Mutating a minibinder against a bacterial HPr domain

The target was a bacterial HPr domain-containing protein: MVKKLDIKDRDQVEKINELATQTPYEVWLSTDTLMLDARSLLGLYALIGKRVNVVTEDSVDPRSLDRLVDKMS

The starting design was a 77-residue minibinder with three helices: NLSEKERLERYKATREYFKKKVENEDFSPDMIDYLDKLEDKLGDMIIKNAGEGFSDSFIEAANKIEVYMRIIKEALQ

The site had two neighboring parts. The binder's first helix lay across the target's strands, near W28, S30 and M35, and reached its T31 to L34 loop. The second and third helices met the target's R39 to L41 stretch and a largely nonpolar helical surface formed by L42, Y45 and A46. All structures and outcomes here were computed, and no binding was measured in an experiment. Each trial mutated the running best, initially the starting design, and was compared with it.

Trial 1 combined I47M and E66M. In the second helix, I47 had touched target Y45 and made a backbone hydrogen bond to target R10. In the third, E66 had hydrogen-bonded to target S40 and the backbone of L41 and L42. Predicted affinity was about the same, and neither mutation was kept. Both methionines lay against the same target residues without those bonds, suggesting that the bonds were dispensable or that new contacts offset them.

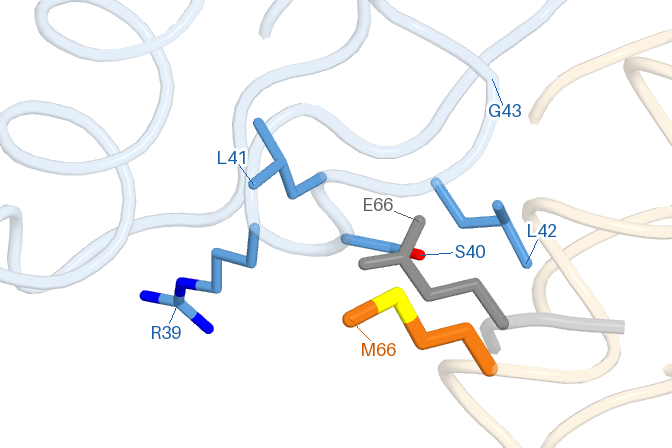
E66M beside target R39 to G43, with the old side chain gray, the new one orange and target residues blue. Each close-up shows one of several predicted models, with close polar atoms joined by dashes; the text counts only contacts that most of the models share.

Trial 2 shortened an acid in the first helix with E4D. The glutamate had hydrogen-bonded to target S30 and N53. The modelled interface was essentially unchanged, so E4 stayed. Aspartate kept those bonds and touched target V55, apparently doing much the same job.

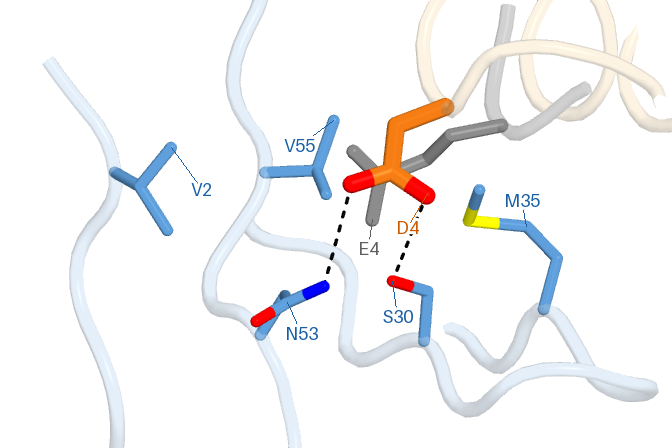
E4D among target V2, S30, M35, N53 and V55.

Trial 3 made D56L in the third helix, where aspartate had hydrogen-bonded to target T33 and rested against L34. The variant was less likely to bind, by the model, and was dropped. It could not be placed reliably on the target, but leucine cannot make that side-chain hydrogen bond, which may explain the decline.

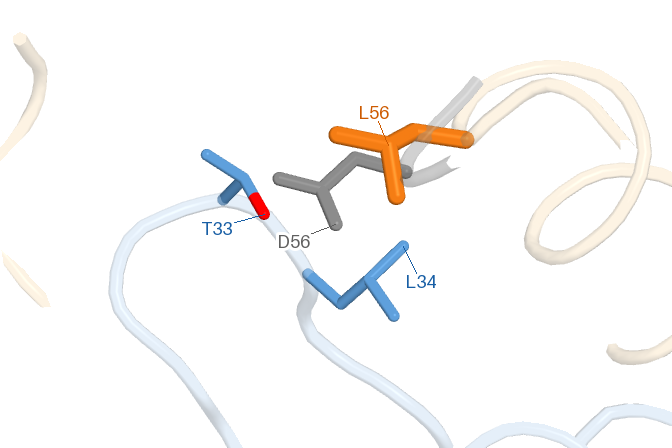
D56L next to target T33 and L34.

Trial 4 paired N63L with E66Q in the third helix. Both original residues had hydrogen-bonded to target S40, with N63 also touching target L36 and E66 bonding to the target's L41 and L42 backbone. Predicted affinity fell, and the pair was discarded. No dependable binding geometry emerged. Disturbing the polar contacts around target S40 was a possible cause, though neither mutation could be singled out.

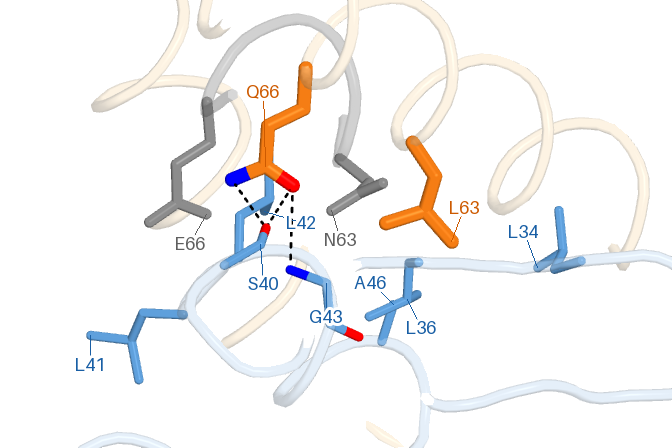
N63L and E66Q near target L36, S40, L41 and L42.

Trial 5 tested R7Q in the first helix. The arginine had lain along target D32 to M35, hydrogen-bonding to the backbone of T31, D32 and L34. The modelled interface deteriorated sharply, and R7 was retained. The variant's position was uncertain, but glutamine probably lacked the reach and the array of hydrogen-bond donors needed to hold the loop.

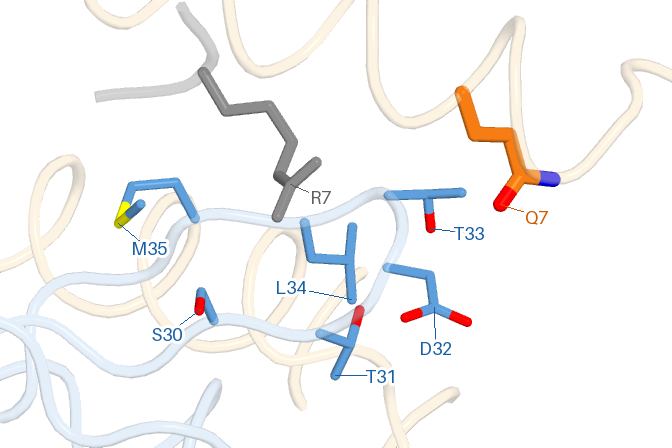
R7Q, overlaid on the earlier design's pose, beside target S30 to M35.

Trial 6 introduced I47V, trimming the residue that touched target Y45 and bonded through its backbone to R10. By the model, binding was about as likely as before, and I47 stayed. Valine still reached target Y45, although the bond to R10 lapsed, so a smaller nonpolar side chain seemed sufficient.

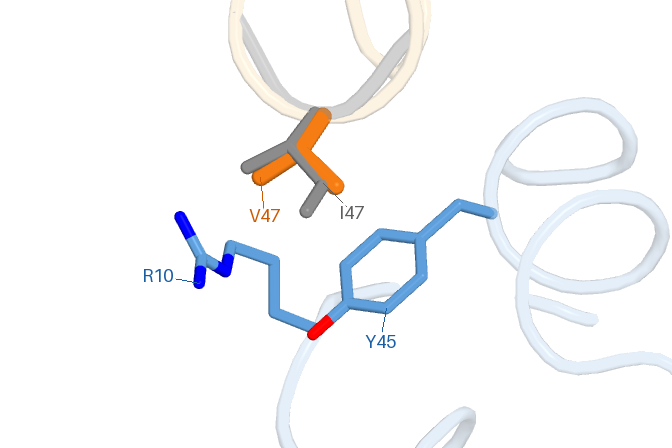
I47V with target R10 and Y45.

Trial 7 made R7D, reversing the charge of the residue that gripped the target's T31 to L34 backbone. Predicted affinity was far lower, and the mutation was rejected. The model found no trustworthy arrangement. Aspartate is short, cannot donate hydrogen bonds to backbone carbonyls, and might also have been repelled by target D32.

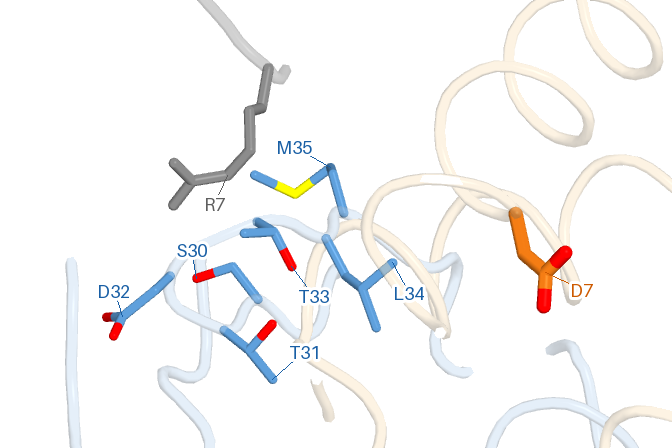
R7D, overlaid on the earlier design's pose, facing target S30 to M35.

Trial 8 joined R7S with K12R in the first helix. R7 had held the target's loop, while K12 had rested on target W28 and formed a salt bridge with E57. This variant was much less likely to bind, by the model, and was set aside. Its placement was again unreliable. Given the earlier results, losing R7 was the likelier cause, but K12R was not tested alone.

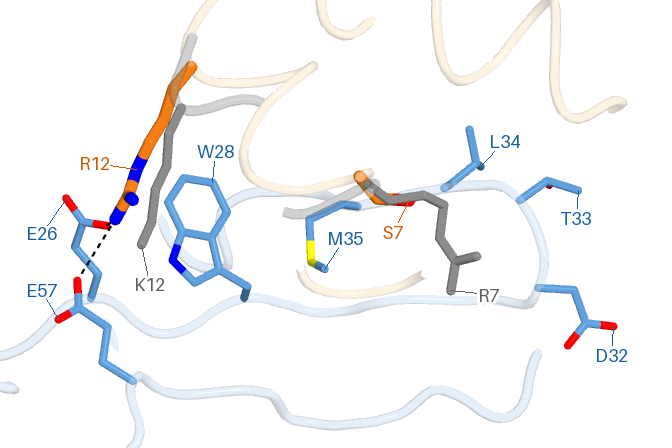
R7S and K12R with target W28, D32 to M35 and E57.

Trial 9 made L2V near the binder's N terminus, where leucine had only grazed target D32. Predicted affinity held level, and the running best stood. Valine made no consistent target contact, as might be expected at the fringe of the interface.

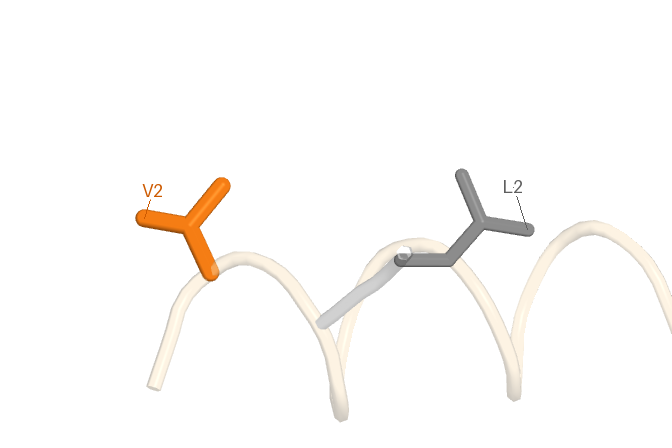
L2V, with the old binder overlaid on the new pose and no target residue close enough to show.

Trial 10 tried E4M, replacing the glutamate that hydrogen-bonded to target S30 and N53. The modelled interface improved greatly, and this became the running best. Methionine nestled among target V2, S30, M35, N53 and V55. Elsewhere, binder R7 gained a hydrogen bond to target S30, and binder D56 to target T31. The pocket was largely nonpolar despite its polar residues, so a flexible hydrophobic chain probably suited it better than either acid, which would be costly to strip of water.

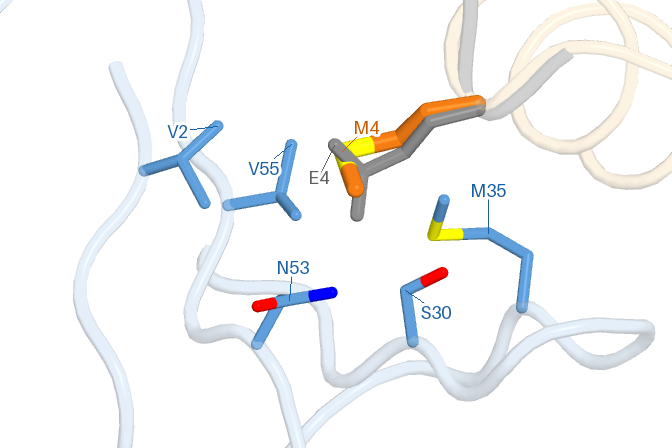
E4M among target V2, S30, M35, N53 and V55.

Trial 11 made R7L in this new background, where arginine bonded to target S30 and the backbone of T31 and D32. Predicted affinity dropped steeply, so R7 remained. No clear binding mode was found. Hydrophobic bulk apparently could not stand in for arginine's long reach and hydrogen bonds.

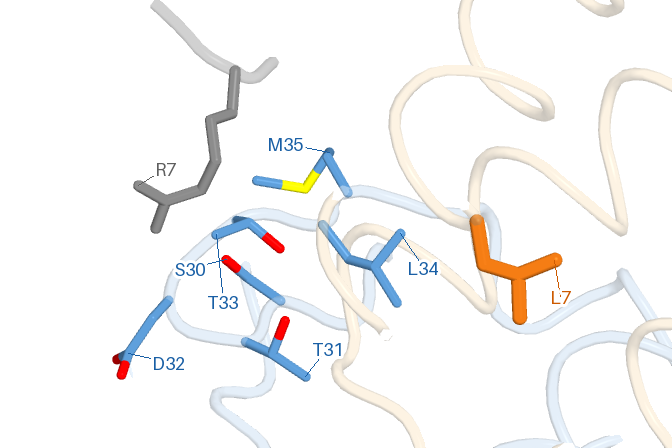
R7L, overlaid on the earlier design's pose, alongside target S30 to M35.

Trial 12 introduced E66G, removing a side chain that hydrogen-bonded to target S40 and touched L42. The design was more likely to bind, by the model, and became the running best. Glycine hardly contacted either residue, but binder E39 now met target L41, and binder Y11 hydrogen-bonded to target D37. Glycine usually destabilizes a helix, so the gain may have come from relieving crowding or from no longer burying a polar group beside the target's leucines.

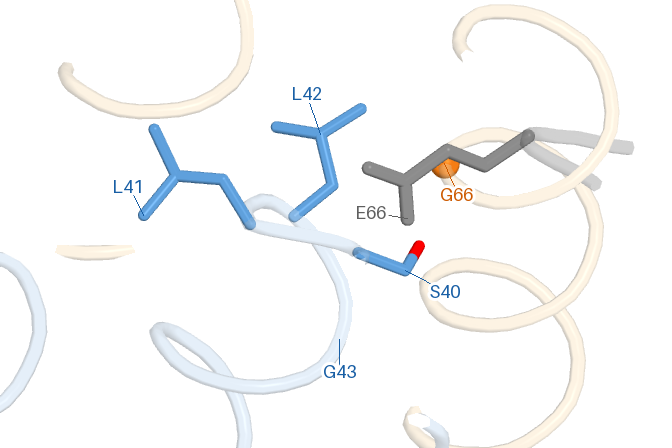
E66G opposite target S40 to G43.

Trial 13 combined L8I in the first helix with V67H in the third. L8 had sat against target W28 and M35, and V67 had brushed target S40. The modelled interface deteriorated severely, and both mutations were dropped. Isoleucine kept target W28 but traded M35 for V55, while histidine formed hydrogen bonds with target D37 and S40. Binder R7 lost its hold on target S30 and D32. The altered branching at position 8 may have shifted the helix, but the two mutations' effects could not be separated.

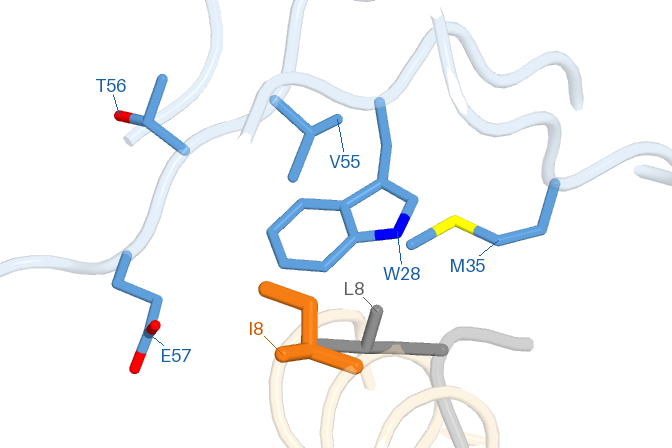
L8I near target W28, M35 and V55.

Trial 14 placed I59R in the third helix, where isoleucine had contacted target L34, L36, A46 and K50. Predicted affinity was lower, and I59 stayed. Arginine bonded to the backbone of target A46, but left L34 and L36 and sat near the positive K50. Lost hydrophobic contact and charge repulsion probably outweighed the new bond.

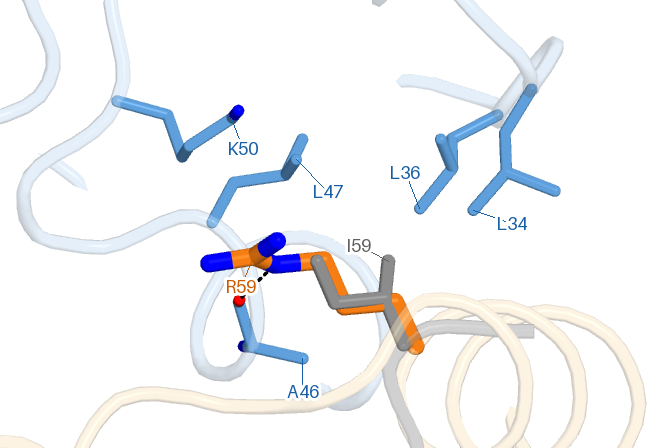
I59R amid target L34, L36, A46, L47 and K50.

Trial 15 made G66N, adding a side chain where glycine had scarcely reached target S40 and L42. The model rated binding far less likely, and glycine was kept. Asparagine contacted both and hydrogen-bonded to the target's L41 and L42 backbone, while binder E39 lost target L41. As with glutamate, a side chain here seemed to cost more than its bonds returned, perhaps by holding the surfaces apart.

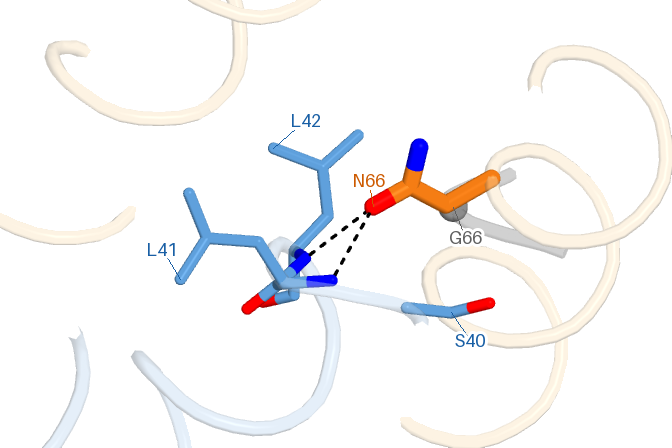
G66N against target S40, L41 and L42.

Trial 16 paired E39F in the second helix with E60R in the third. E39 had touched target L41 and L42, and E60 had touched target L34. Predicted affinity was much lower, so neither was adopted. Phenylalanine reached only target L42, and the new arginine kept target L34 and bonded to the T33 backbone. Binder R7 lost contact with target T33 and L34, hinting that the arginines competed for the loop, although E39F may also have contributed.

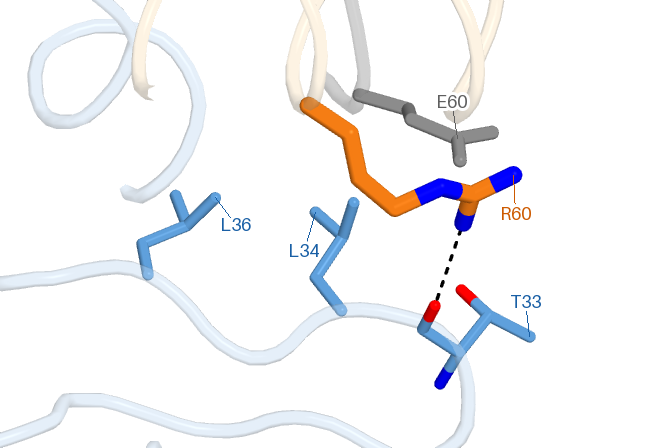
E60R beside target T33, L34 and L36.

Trial 17 tested A50I in the loop after the second helix, where alanine had made no lasting target contact. The modelled interface deteriorated, and A50 remained. Isoleucine only skimmed target Y45 and I48, while the distant binder R7 lost its bonds to target S30 and D32. The extra bulk may have nudged the binder out of position.

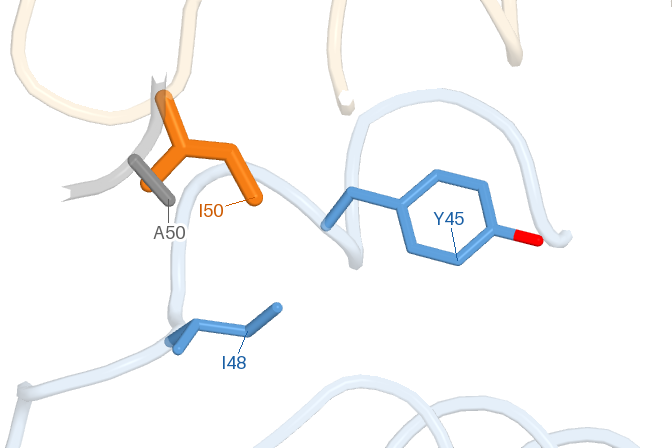
A50I near target Y45 and I48.

Trial 18 tried A50M at the same noncontacting alanine. Predicted affinity again declined, leaving the running best in place. Methionine settled against target Y45 and I48, but binder I46 lost target A46 and binder D56 loosened against target T33. Both larger residues thus seemed to disturb existing contacts for little return.

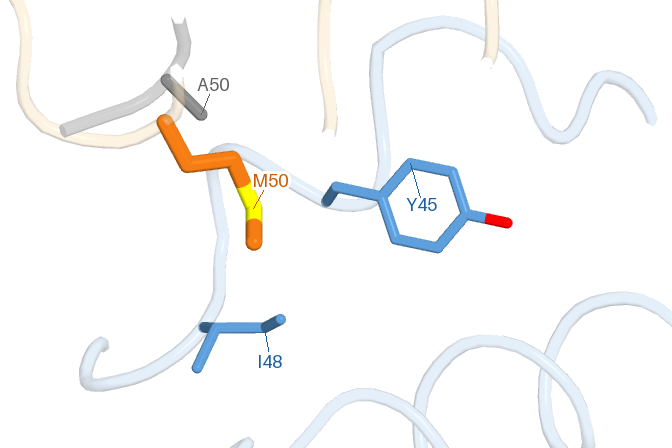
A50M by target Y45 and I48, with the old binder overlaid on the new pose.

Trial 19 combined Y11M in the first helix with R70H in the third. Y11 had touched target W28 and M35 and hydrogen-bonded to D37. R70 had formed a salt bridge with target D37 while lying against R39. The modelled interface improved, making this the running best. Methionine retained target W28, histidine retained target R39, and binder R15 took up a salt bridge with target D37. Binder M4 and R7 gained contacts with target T33. Less positive charge beside target R39, or more room beside W28, may have helped, but neither mutation was isolated.

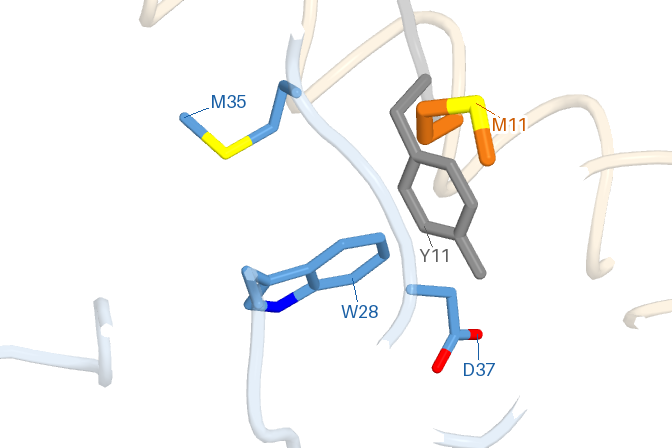
Y11M with target W28, M35 and D37.

The best design overall carried E4M, Y11M, E66G and R70H. Its interface was modelled with confidence, and its predicted affinity was far above that of the start: NLSMKERLERMKATREYFKKKVENEDFSPDMIDYLDKLEDKLGDMIIKNAGEGFSDSFIEAANKIGVYMHIIKEALQ

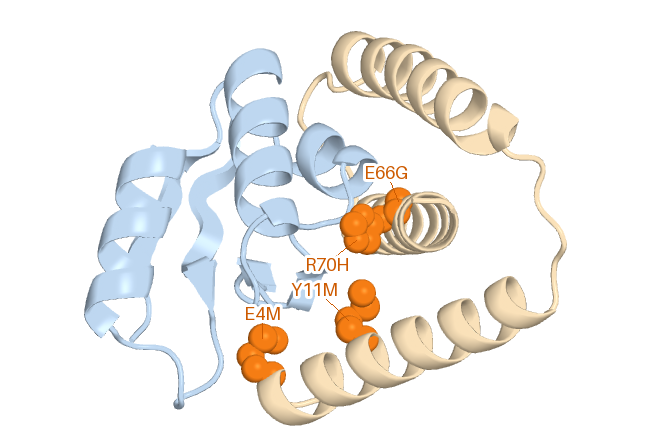
The final complex, with the target pale blue, the binder pale orange and side chains that differ from the start as orange spheres.

For this target, the predictions favored arginine at binder position 7, bonding to the backbone of the target's loop around T33. Every replacement tried there lowered predicted affinity greatly. Nearby, they favored methionine over an acid at position 4, close to target M35. In the final model, binder L8, M11 and K12 covered target W28, while binder K12 and R15 paired with target E57 and D37.

Across the rest of the site, the predictions favored a nonpolar residue at binder position 59, against target L34, L36 and A46, and aspartate over leucine at 56, beside target T33. Binder I46 and I47 covered the surface around target Y45, with valine also tolerated at 47. Small residues were preferred at 50 and 66, namely alanine and glycine, and M11 and H70 were supported only as a pair. The things to avoid, by the model, were losing R7, putting positive charge at 59 next to target K50, and adding bulk at 50 or a polar side chain at 66 just to gain contacts.